# Shaping a nanobody against a DRTGG domain

Our target is a bacterial DRTGG domain-containing protein, possibly just one domain of it: MSLTLAEIKVILNANVLTSKFDANTVIGMAYSADLMSDVLSFSQTDSLLITGLVDKTVVRTAHVANIKAIVFARGKVPNKDTVALADEKNIPLMITNFSKYESCGRLYEKGLRNSYDAK

Our binder begins as this nanobody: DVQLVESGGGLVQPGGSLRLSCAASGRTDDIYVMGWFRQAPGKEREFIGAILWDVGFTYYAVSEKGRFTISRDNSKNTLYLQMNSLRPEDTAVYYCAAADEIYDMADREQYDYWGQGTLVTVSS

Predicted starting complex, target first:
């Protein structure tokens, strides 16, 4: 099952950090990772990453891995340079007050699954 | 070269409300985050909440269960803390803080600029 970024923003009560944000972008799966190697290893087309990783390396890796969007969990904030890089690479960033666990649970409940579970 | 000045502290009865202000001056163009902390006698300075200045995203300490509201007025470079349903346990010196860069909004060590604080006393 897929969700749009507009739907995900509502489900997670999220704020958009980037100036570029196509609300109609379709997300086919979500996953979470806090190790850079896992970000790359678990990535899939049409994916959304939920993470506590705030270094701009996460945006660079997301660009290479064709991750469509990133959500930062409660209390973790990318700095201005990271947001600027994300805008340059056309990767929308969102931030939520939900923890990583709660964010994953809410999206899973709405039918957005992890691609590893579907394979 | 950022100066923060808190105001609005004072004596208030339990159940009362108080609004704190923090005026920022100096080189304010690069402020990314502003936040509120407090320190009760004999305790560590604790995080209350913060706001990402341009975006308006607010983040509150888990312990602040809806009694406190952070807002800002960008045109005045002023941060506000609305405190409602005040309790004697809220007695503390309240500090405004700011940073040009933040990765964890609750980490007091990441804030570069601090005000001198304003005392709030909640007592009957």
């Amino acid at each position: 099952m897929s969700l749009t970024l507009a739907e995900i923003k509502v489900i997670l009560n999220a704020n958009v950090l980037t100036s570029k944000f196509d609300a109609n972008t379709v997300i086919g799966m979500a996953y979470s990772a806090d190790l850079m190697s896992d970000v790359l290893s678990f990535s899939q087309t049409d994916s959304l990453l939920i993470t506590g990783l705030v270094d701009k390396t996460v945006v660079r890796t997301a660009h290479v891995a064709n991750i469509k969007a990133i959500v930062f969990a409660r209390g973790k904030v990318p700095n201005k340079d990271t947001v600027a890089l994300a805008d340059e690479k056309n990767i929308p960033l969102m931030i939520t007050n939900f923890s990583k666990y709660e964010s994953c649970g809410r999206l899973y409940e709405k039918g957005l699954r992890n691609s590893y579970d579907a394979k | 070269d950022v100066q923060l000045v808190e105001s609005g502290g004072g004596l208030v009865q339990p159940g009362g409300s108080l609004r704190l202000s923090c005026a920022a001056s100096g080189r304010t163009d690069d402020i990314y985050v502003m936040g509120w902390f407090r320190q009760a006698p004999g305790k560590e300075r604790e995080f209350i909440g913060a706001i990402l200045w341009d975006v308006g995203f607010t983040y509150y300490a888990v312990s602040e269960k809806g009694r406190f509201t952070i807002s800002r007025d960008n045109s005045k470079n002023t941060l506000y803390l609305q405190m409602n349903s005040l309790r004697p346990e809220d007695t503390a010196v309240y500090y405004c803080a700011a940073a040009d860069e933040i990765y964890d909004m609750a980490d007091r060590e990441q804030y570069d600029y601090w005000g001198q604080g304003t005392l709030v006393t909640v007592s009957s």

Numbering runs sequentially along each chain, without an antibody scheme. The site centres on a target loop, R74 to N79, and the helix that follows at K80. Around it lie the target's N15, L17, V54 and I95 to N97. The nanobody brings CDR1 toward K80, lays CDR3 along the central loop, and reaches the N15 and I95 region with CDR2.

All the structures and binding effects we discuss come from computation rather than experiment. Each round modifies the best design so far, the incumbent, and is judged against it.

## 1. D29S and D30S

We start by replacing two CDR1 aspartates with serine. D29 only grazes target K80, while D30 hydrogen-bonds to it through the backbone. The change is predicted to be neutral, so we keep the starting design. S30 makes the same bond, which presumably needs no particular side chain.

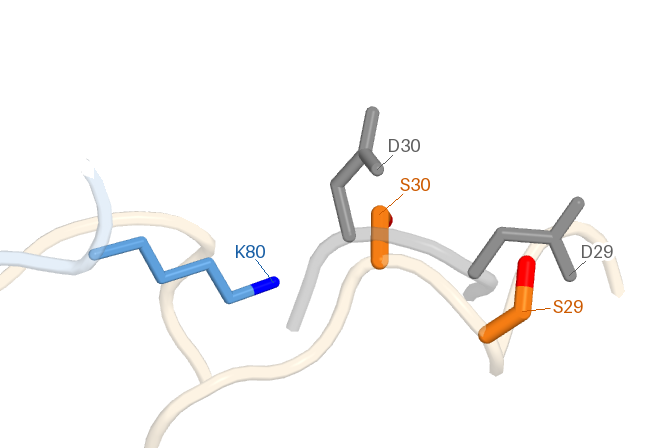
D29S and D30S beside target K80, with old side chains gray, new ones orange and target residues blue. Here and below, any dashes link polar atoms that lie close in one sampled model; some don't hold up in repeat predictions, and the text doesn't count them.

## 2. Y103E and M105L

In CDR3, Y103 touches target V54 and N79, hydrogen-bonds to N79, and pairs backbones with V77. M105 pairs backbones with target G75 and leans on V77. With glutamate and leucine here, the modelled interface improves, and both are carried forward. The hydrogen bonds survive, E103 gives up the packing against N79, and L105 also nestles against G75. These side chains may fit the same backbone arrangement better, though this round cannot divide the credit.

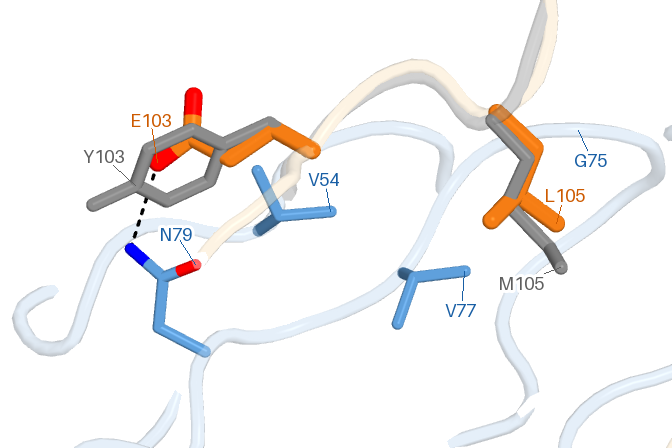
Y103E and M105L with target V54, G75, V77 and N79.

## 3. F57L and E103M

The binder's F57 spreads across target N15, I95, T96 and N97, while its E103 meets V54, V77 and N79. Leucine and methionine are predicted to weaken binding greatly, and the incumbent stays. The variant cannot be placed reliably, so we have no contacts to read. Losing either the broad ring or the polar glutamate could be responsible.

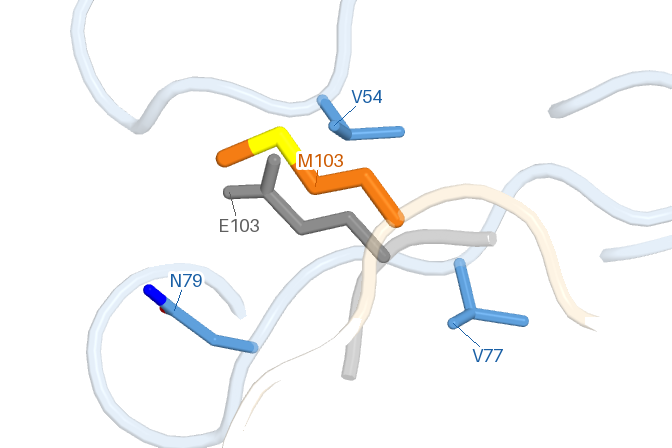
E103M with target V54, V77 and N79.

## 4. F57Q and Y59H

Now F57 offers glutamine to that same patch, and Y59, which rests against target R74 and G75, becomes histidine. The pair is predicted to be strongly deleterious and is dropped. No trustworthy complex emerges. Both substitutions reduce nonpolar surface, which CDR2 may need to seat itself.

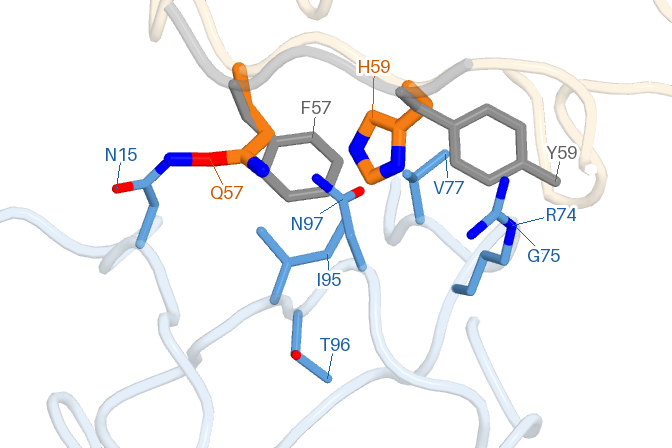
F57Q and Y59H with target N15, R74, G75 and I95 to N97.

## 5. F57S and Y59N

The same binder rings, covering the target's I95 patch and R74 region, become serine and asparagine. The modelled interface deteriorates sharply, and we keep both aromatics. The binding geometry is again uncertain. Short polar side chains probably cannot fill the space, although neither position is tested alone.

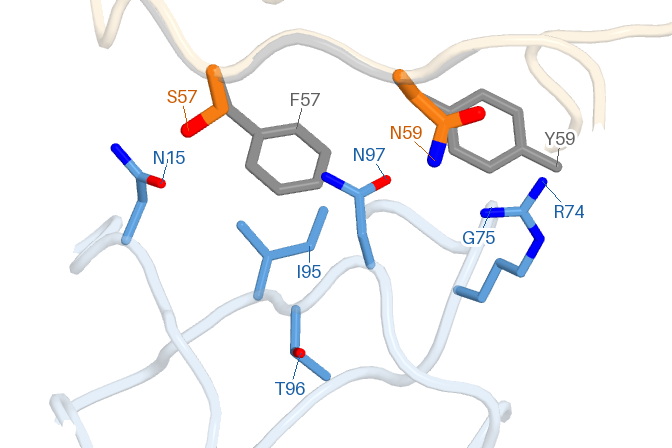
F57S and Y59N laid onto the earlier design's pose, near target N15, R74, G75 and I95 to N97.

## 6. Y32F and D104A

Binder Y32 hydrogen-bonds to the backbone of target P78 and lies against K80. Binder D104 forms a salt bridge with target K76. Binding is predicted to be far weaker with this pair, so neither is kept. We get no dependable structure, but phenylalanine lacks the hydroxyl and alanine lacks the charge, and either loss might matter.

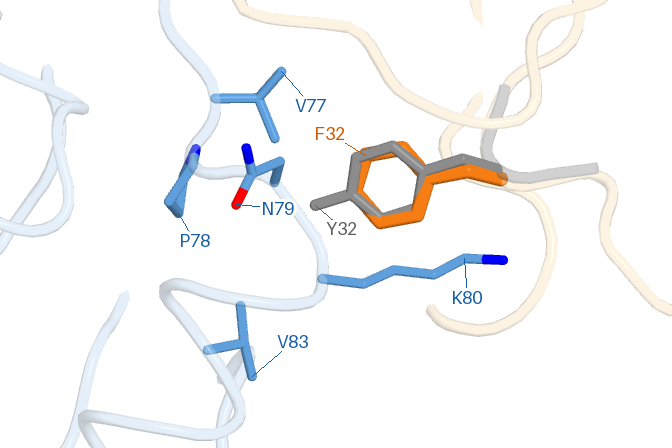
Y32F with target V77 to K80 and V83.

## 7. D54N and E101N

Two binder acids become asparagine. D54 has no persistent partner, and E101 now only brushes target N79. This is predicted to be beneficial, giving us a new incumbent.

N101 settles against target N79 and K80 and hydrogen-bonds to the K80 backbone. Nearby, binder D100 gains a backbone hydrogen bond to K80, and binder Y32 and E103 close in on N79. N54 remains unengaged, so the shorter, neutral amide at 101 is the likelier contributor, though it is not isolated.

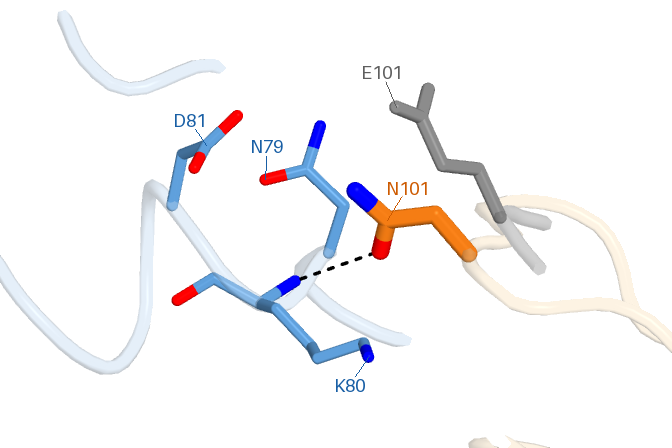
E101N with target N79, K80 and D81.

## 8. L52Y and L105H

Both binder leucines touch target V77, and L105 also pairs backbones with G75. Tyrosine and histidine are predicted to weaken binding severely, and the leucines stay. Y52 still reaches V77, but H105 hardly meets G75. Despite some gains elsewhere, packing is lost at target R74, N79 and V54. Larger, more polar rings may fit poorly around the valine and displace their neighbours.

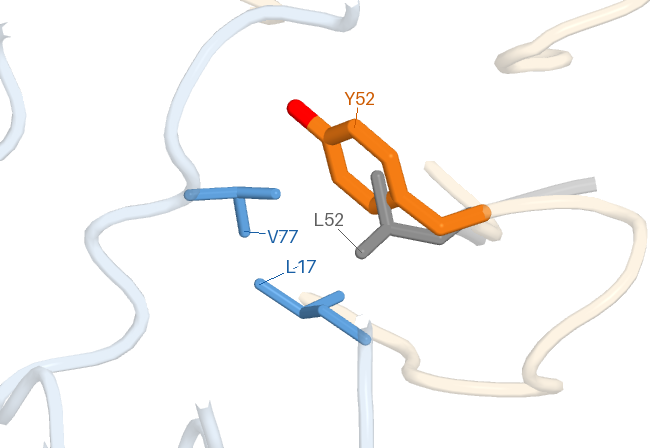
L52Y with target L17 and V77.

## 9. Y32H and N101S

Binder Y32 and N101 both lie against target N79 and K80, bonding to the backbones of P78 and K80 respectively. With histidine and serine, the modelled interface deteriorates, and the incumbent holds. H32 keeps the packing but loses the P78 bond, while S101 merely skims N79. Both seem too short to reach their backbone partners.

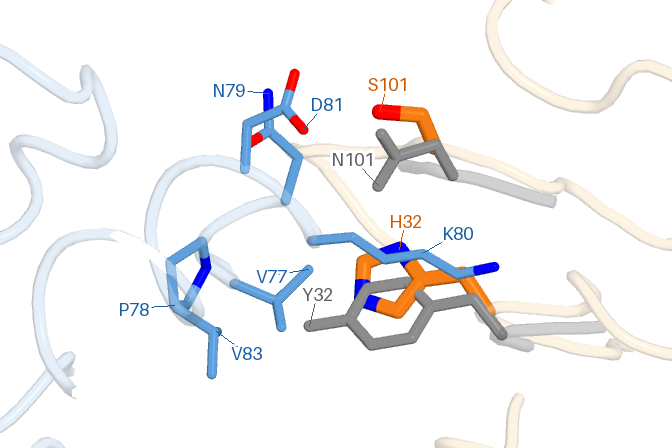
Y32H and N101S with target V77 to D81.

## 10. I102G and E103Y

Binder I102 makes only glancing contact with target V77 to N79. Next door, E103 touches target V54, bonds to N79 and pairs backbones with V77. Glycine and the restored tyrosine are predicted to strengthen binding, and both go forward.

G102 is just as lightly engaged. Y103 keeps V54 and the backbone pairing, trading N79 for K76. Binder Y60 gains a backbone hydrogen bond to target R74, though binder L52 leaves V77. Perhaps glycine lets CDR3 relax, but the contacts do not settle it.

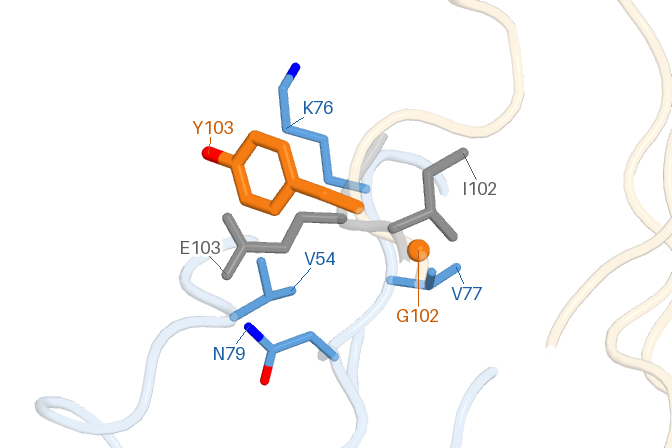
I102G and E103Y with target V54, K76, V77 and N79.

## 11. Y103E

Here a single substitution returns Y103, lying against target V54 and K76, to glutamate. The modelled interface improves, and we adopt it. E103 retains V54 and the V77 backbone pairing, and binder L52 regains V77. A negative charge may suit this lysine-flanked loop, although E103 shows no salt bridge.

Notice that this incumbent differs from the round 7 design only by I102G, so the glycine is itself predicted to be beneficial.

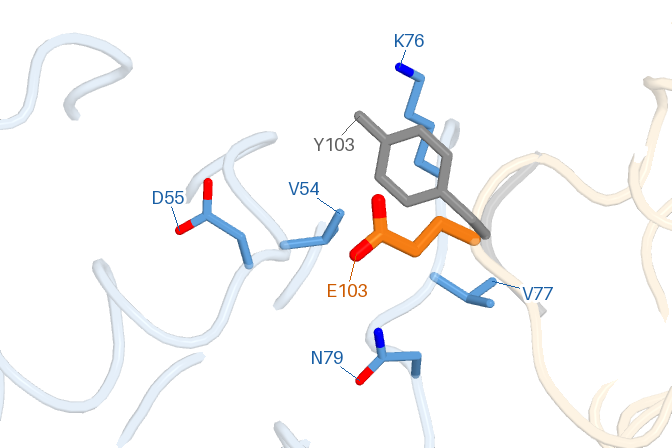
Y103E with target V54, D55, K76, V77 and N79.

## 12. V55Q and Y59Q

Binder V55 sits against target N15 and L17, and binder Y59 against R74. Glutamine at both is predicted to be neutral, leaving the incumbent in place. Q55 adds backbone-mediated hydrogen bonds with N15 and L17, and Q59 bonds to the backbone of target G75, but the R74 contacts of binder positions 59 and 60 disappear. Gains and losses plausibly cancel.

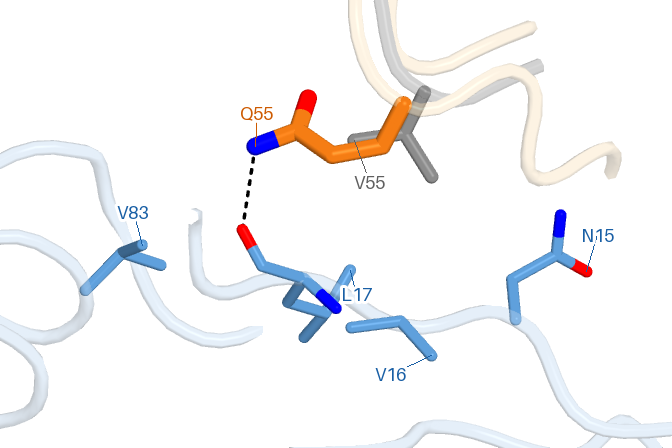
V55Q with target N15, V16, L17 and V83.

## 13. Y32R and N101P

We return to the binder residues that bond to the backbones of target P78 and K80. Arginine and proline are predicted to be highly deleterious and are discarded. R32 reproduces the tyrosine's contacts, but P101 loses the grip on K80, and binder D30 and D100 lose their backbone bonds to it, though D30 gains a salt bridge. Proline may distort CDR3, and arginine may be unwelcome beside a lysine.

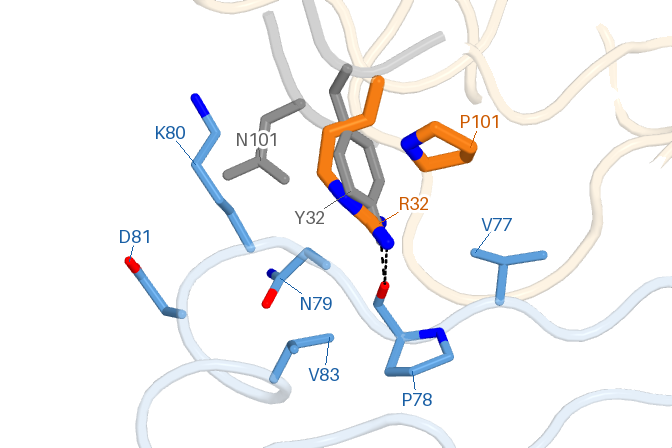
Y32R and N101P with target V77 to D81.

## 14. G56D and E103Y

Binder G56 lightly touches target N15, while E103 holds target V54 and the V77 backbone. With aspartate and tyrosine, predicted binding falls steeply, and the incumbent remains. The contacts explain little: D56 gains a backbone bond to N15 and Y103 adds N79, although binder N101 loses its packing against K80. Round 11 already disfavors this tyrosine, and replacing a flexible glycine may add strain.

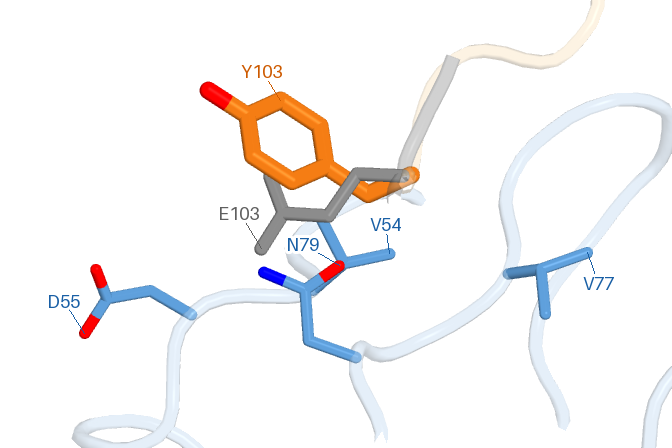
E103Y with target V54, D55, V77 and N79.

## 15. Y32Q and V55T

Glutamine replaces the binder ring that meets target P78 to K80, and threonine replaces the valine on target N15 and L17. The modelled interface deteriorates greatly, so we keep neither. There is no credible arrangement to inspect. Since binder position 55 tolerates a polar residue in round 12, suspicion leans toward the loss of Y32.

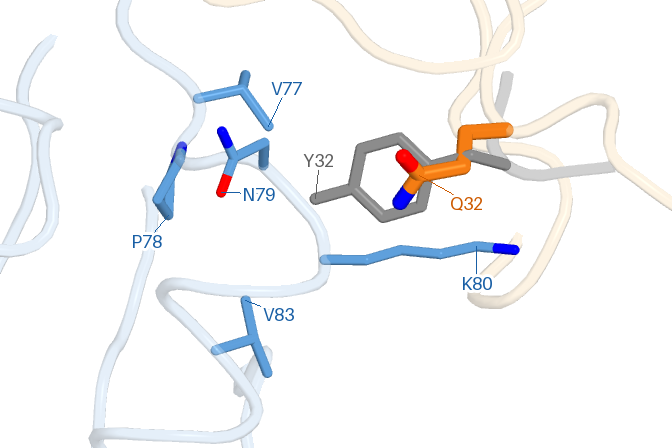
Y32Q with target V77 to K80 and V83.

## 16. N101Q and G102L

Binder N101 fits against target N79 and K80 and bonds to the K80 backbone, while G102 scarcely meets the target. Enlarging both is predicted to weaken binding substantially, and the incumbent stands. Q101 keeps the packing without the hydrogen bond, and L102 finds no firmer contact. The longer amide may overshoot, and leucine may restrict a turn that glycine allows.

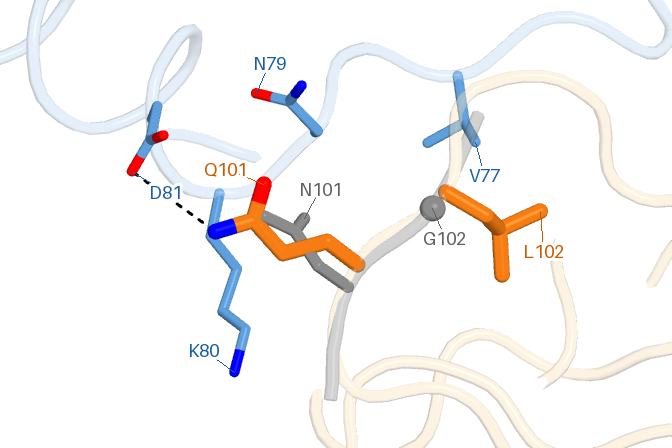
N101Q and G102L with target V77, N79, K80 and D81.

## 17. L52M and V55H

In CDR2, L52 touches target V77, and V55 touches target N15 and L17. Methionine and histidine leave predicted binding about the same and are not adopted. M52 reaches L17 as well as V77, and H55 makes the same hydrogen bonds as Q55. These may only repay the cost of taking polar groups out of water.

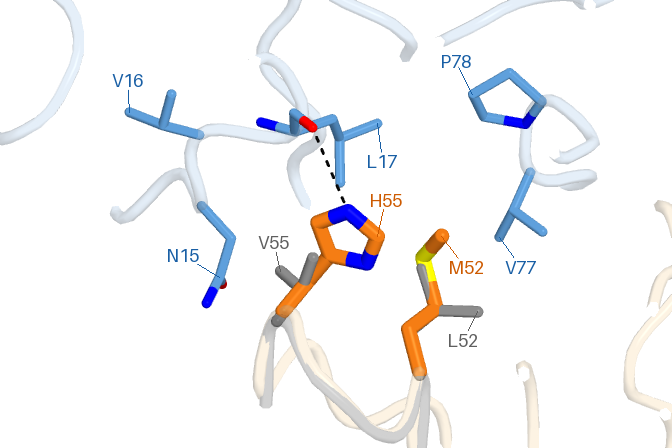
L52M and V55H with target N15 to L17, V77 and P78.

## 18. D30E

Binder D30, whose backbone bonds to target K80, grows by one methylene. The substitution is predicted to be neutral, and we retain aspartate. E30 makes the same bond, as serine does in round 1, again suggesting that the side chain matters little.

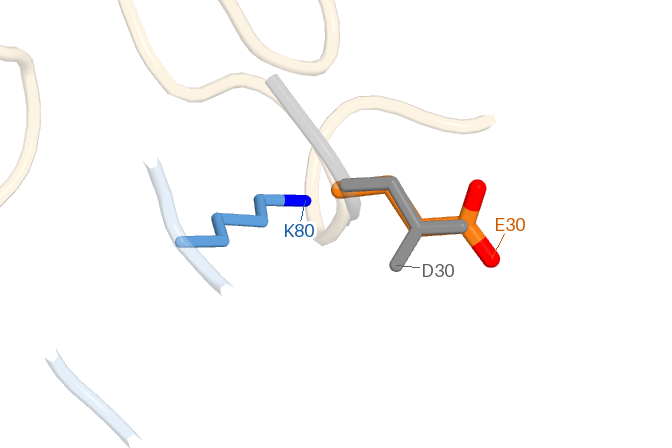
D30E beside target K80.

## What this target wants from a binder

The best design is the round 11 incumbent, carrying D54N, E101N, I102G, Y103E and M105L. Its interface is modelled with confidence, and it is predicted to bind far better than the start.

Here is its sequence: DVQLVESGGGLVQPGGSLRLSCAASGRTDDIYVMGWFRQAPGKEREFIGAILWNVGFTYYAVSEKGRFTISRDNSKNTLYLQMNSLRPEDTAVYYCAAADNGEDLADREQYDYWGQGTLVTVSS

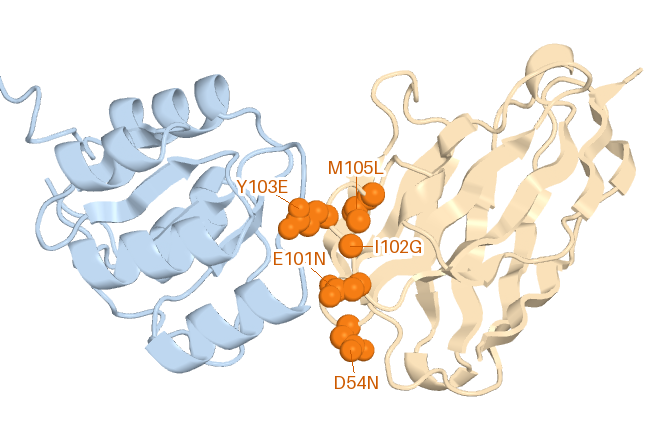
The final complex, with the target pale blue, the binder pale orange and side chains that differ from the start as orange spheres.

The predictions favor a CDR3 that follows the target's central loop closely. That means asparagine at binder position 101 to reach the K80 backbone, glycine at 102, and glutamate over tyrosine at 103, where the main chain pairs with target V77. The preferences at 102 and 103 rest on isolated comparisons, while most others are inferred from paired substitutions.

Around that core, they favor binder Y32, with its ring against target N79 and K80 and its hydroxyl toward P78, and binder F57 across the I95 patch. Aliphatic side chains at binder positions 52 and 105 appear to suit target V77, and binder D104 is best left beside K76. Binder positions 29 and 30 look permissive, and 55 and 59 accept some polar replacements.

The predictions disfavor variants that remove Y32 or F57, crowd target V77 with polar rings, replace N101 with serine, glutamine or proline, or add side chains at binder G56 or G102. Extra contacts alone are a poor guide here, since several variants gain them without any improvement in predicted binding.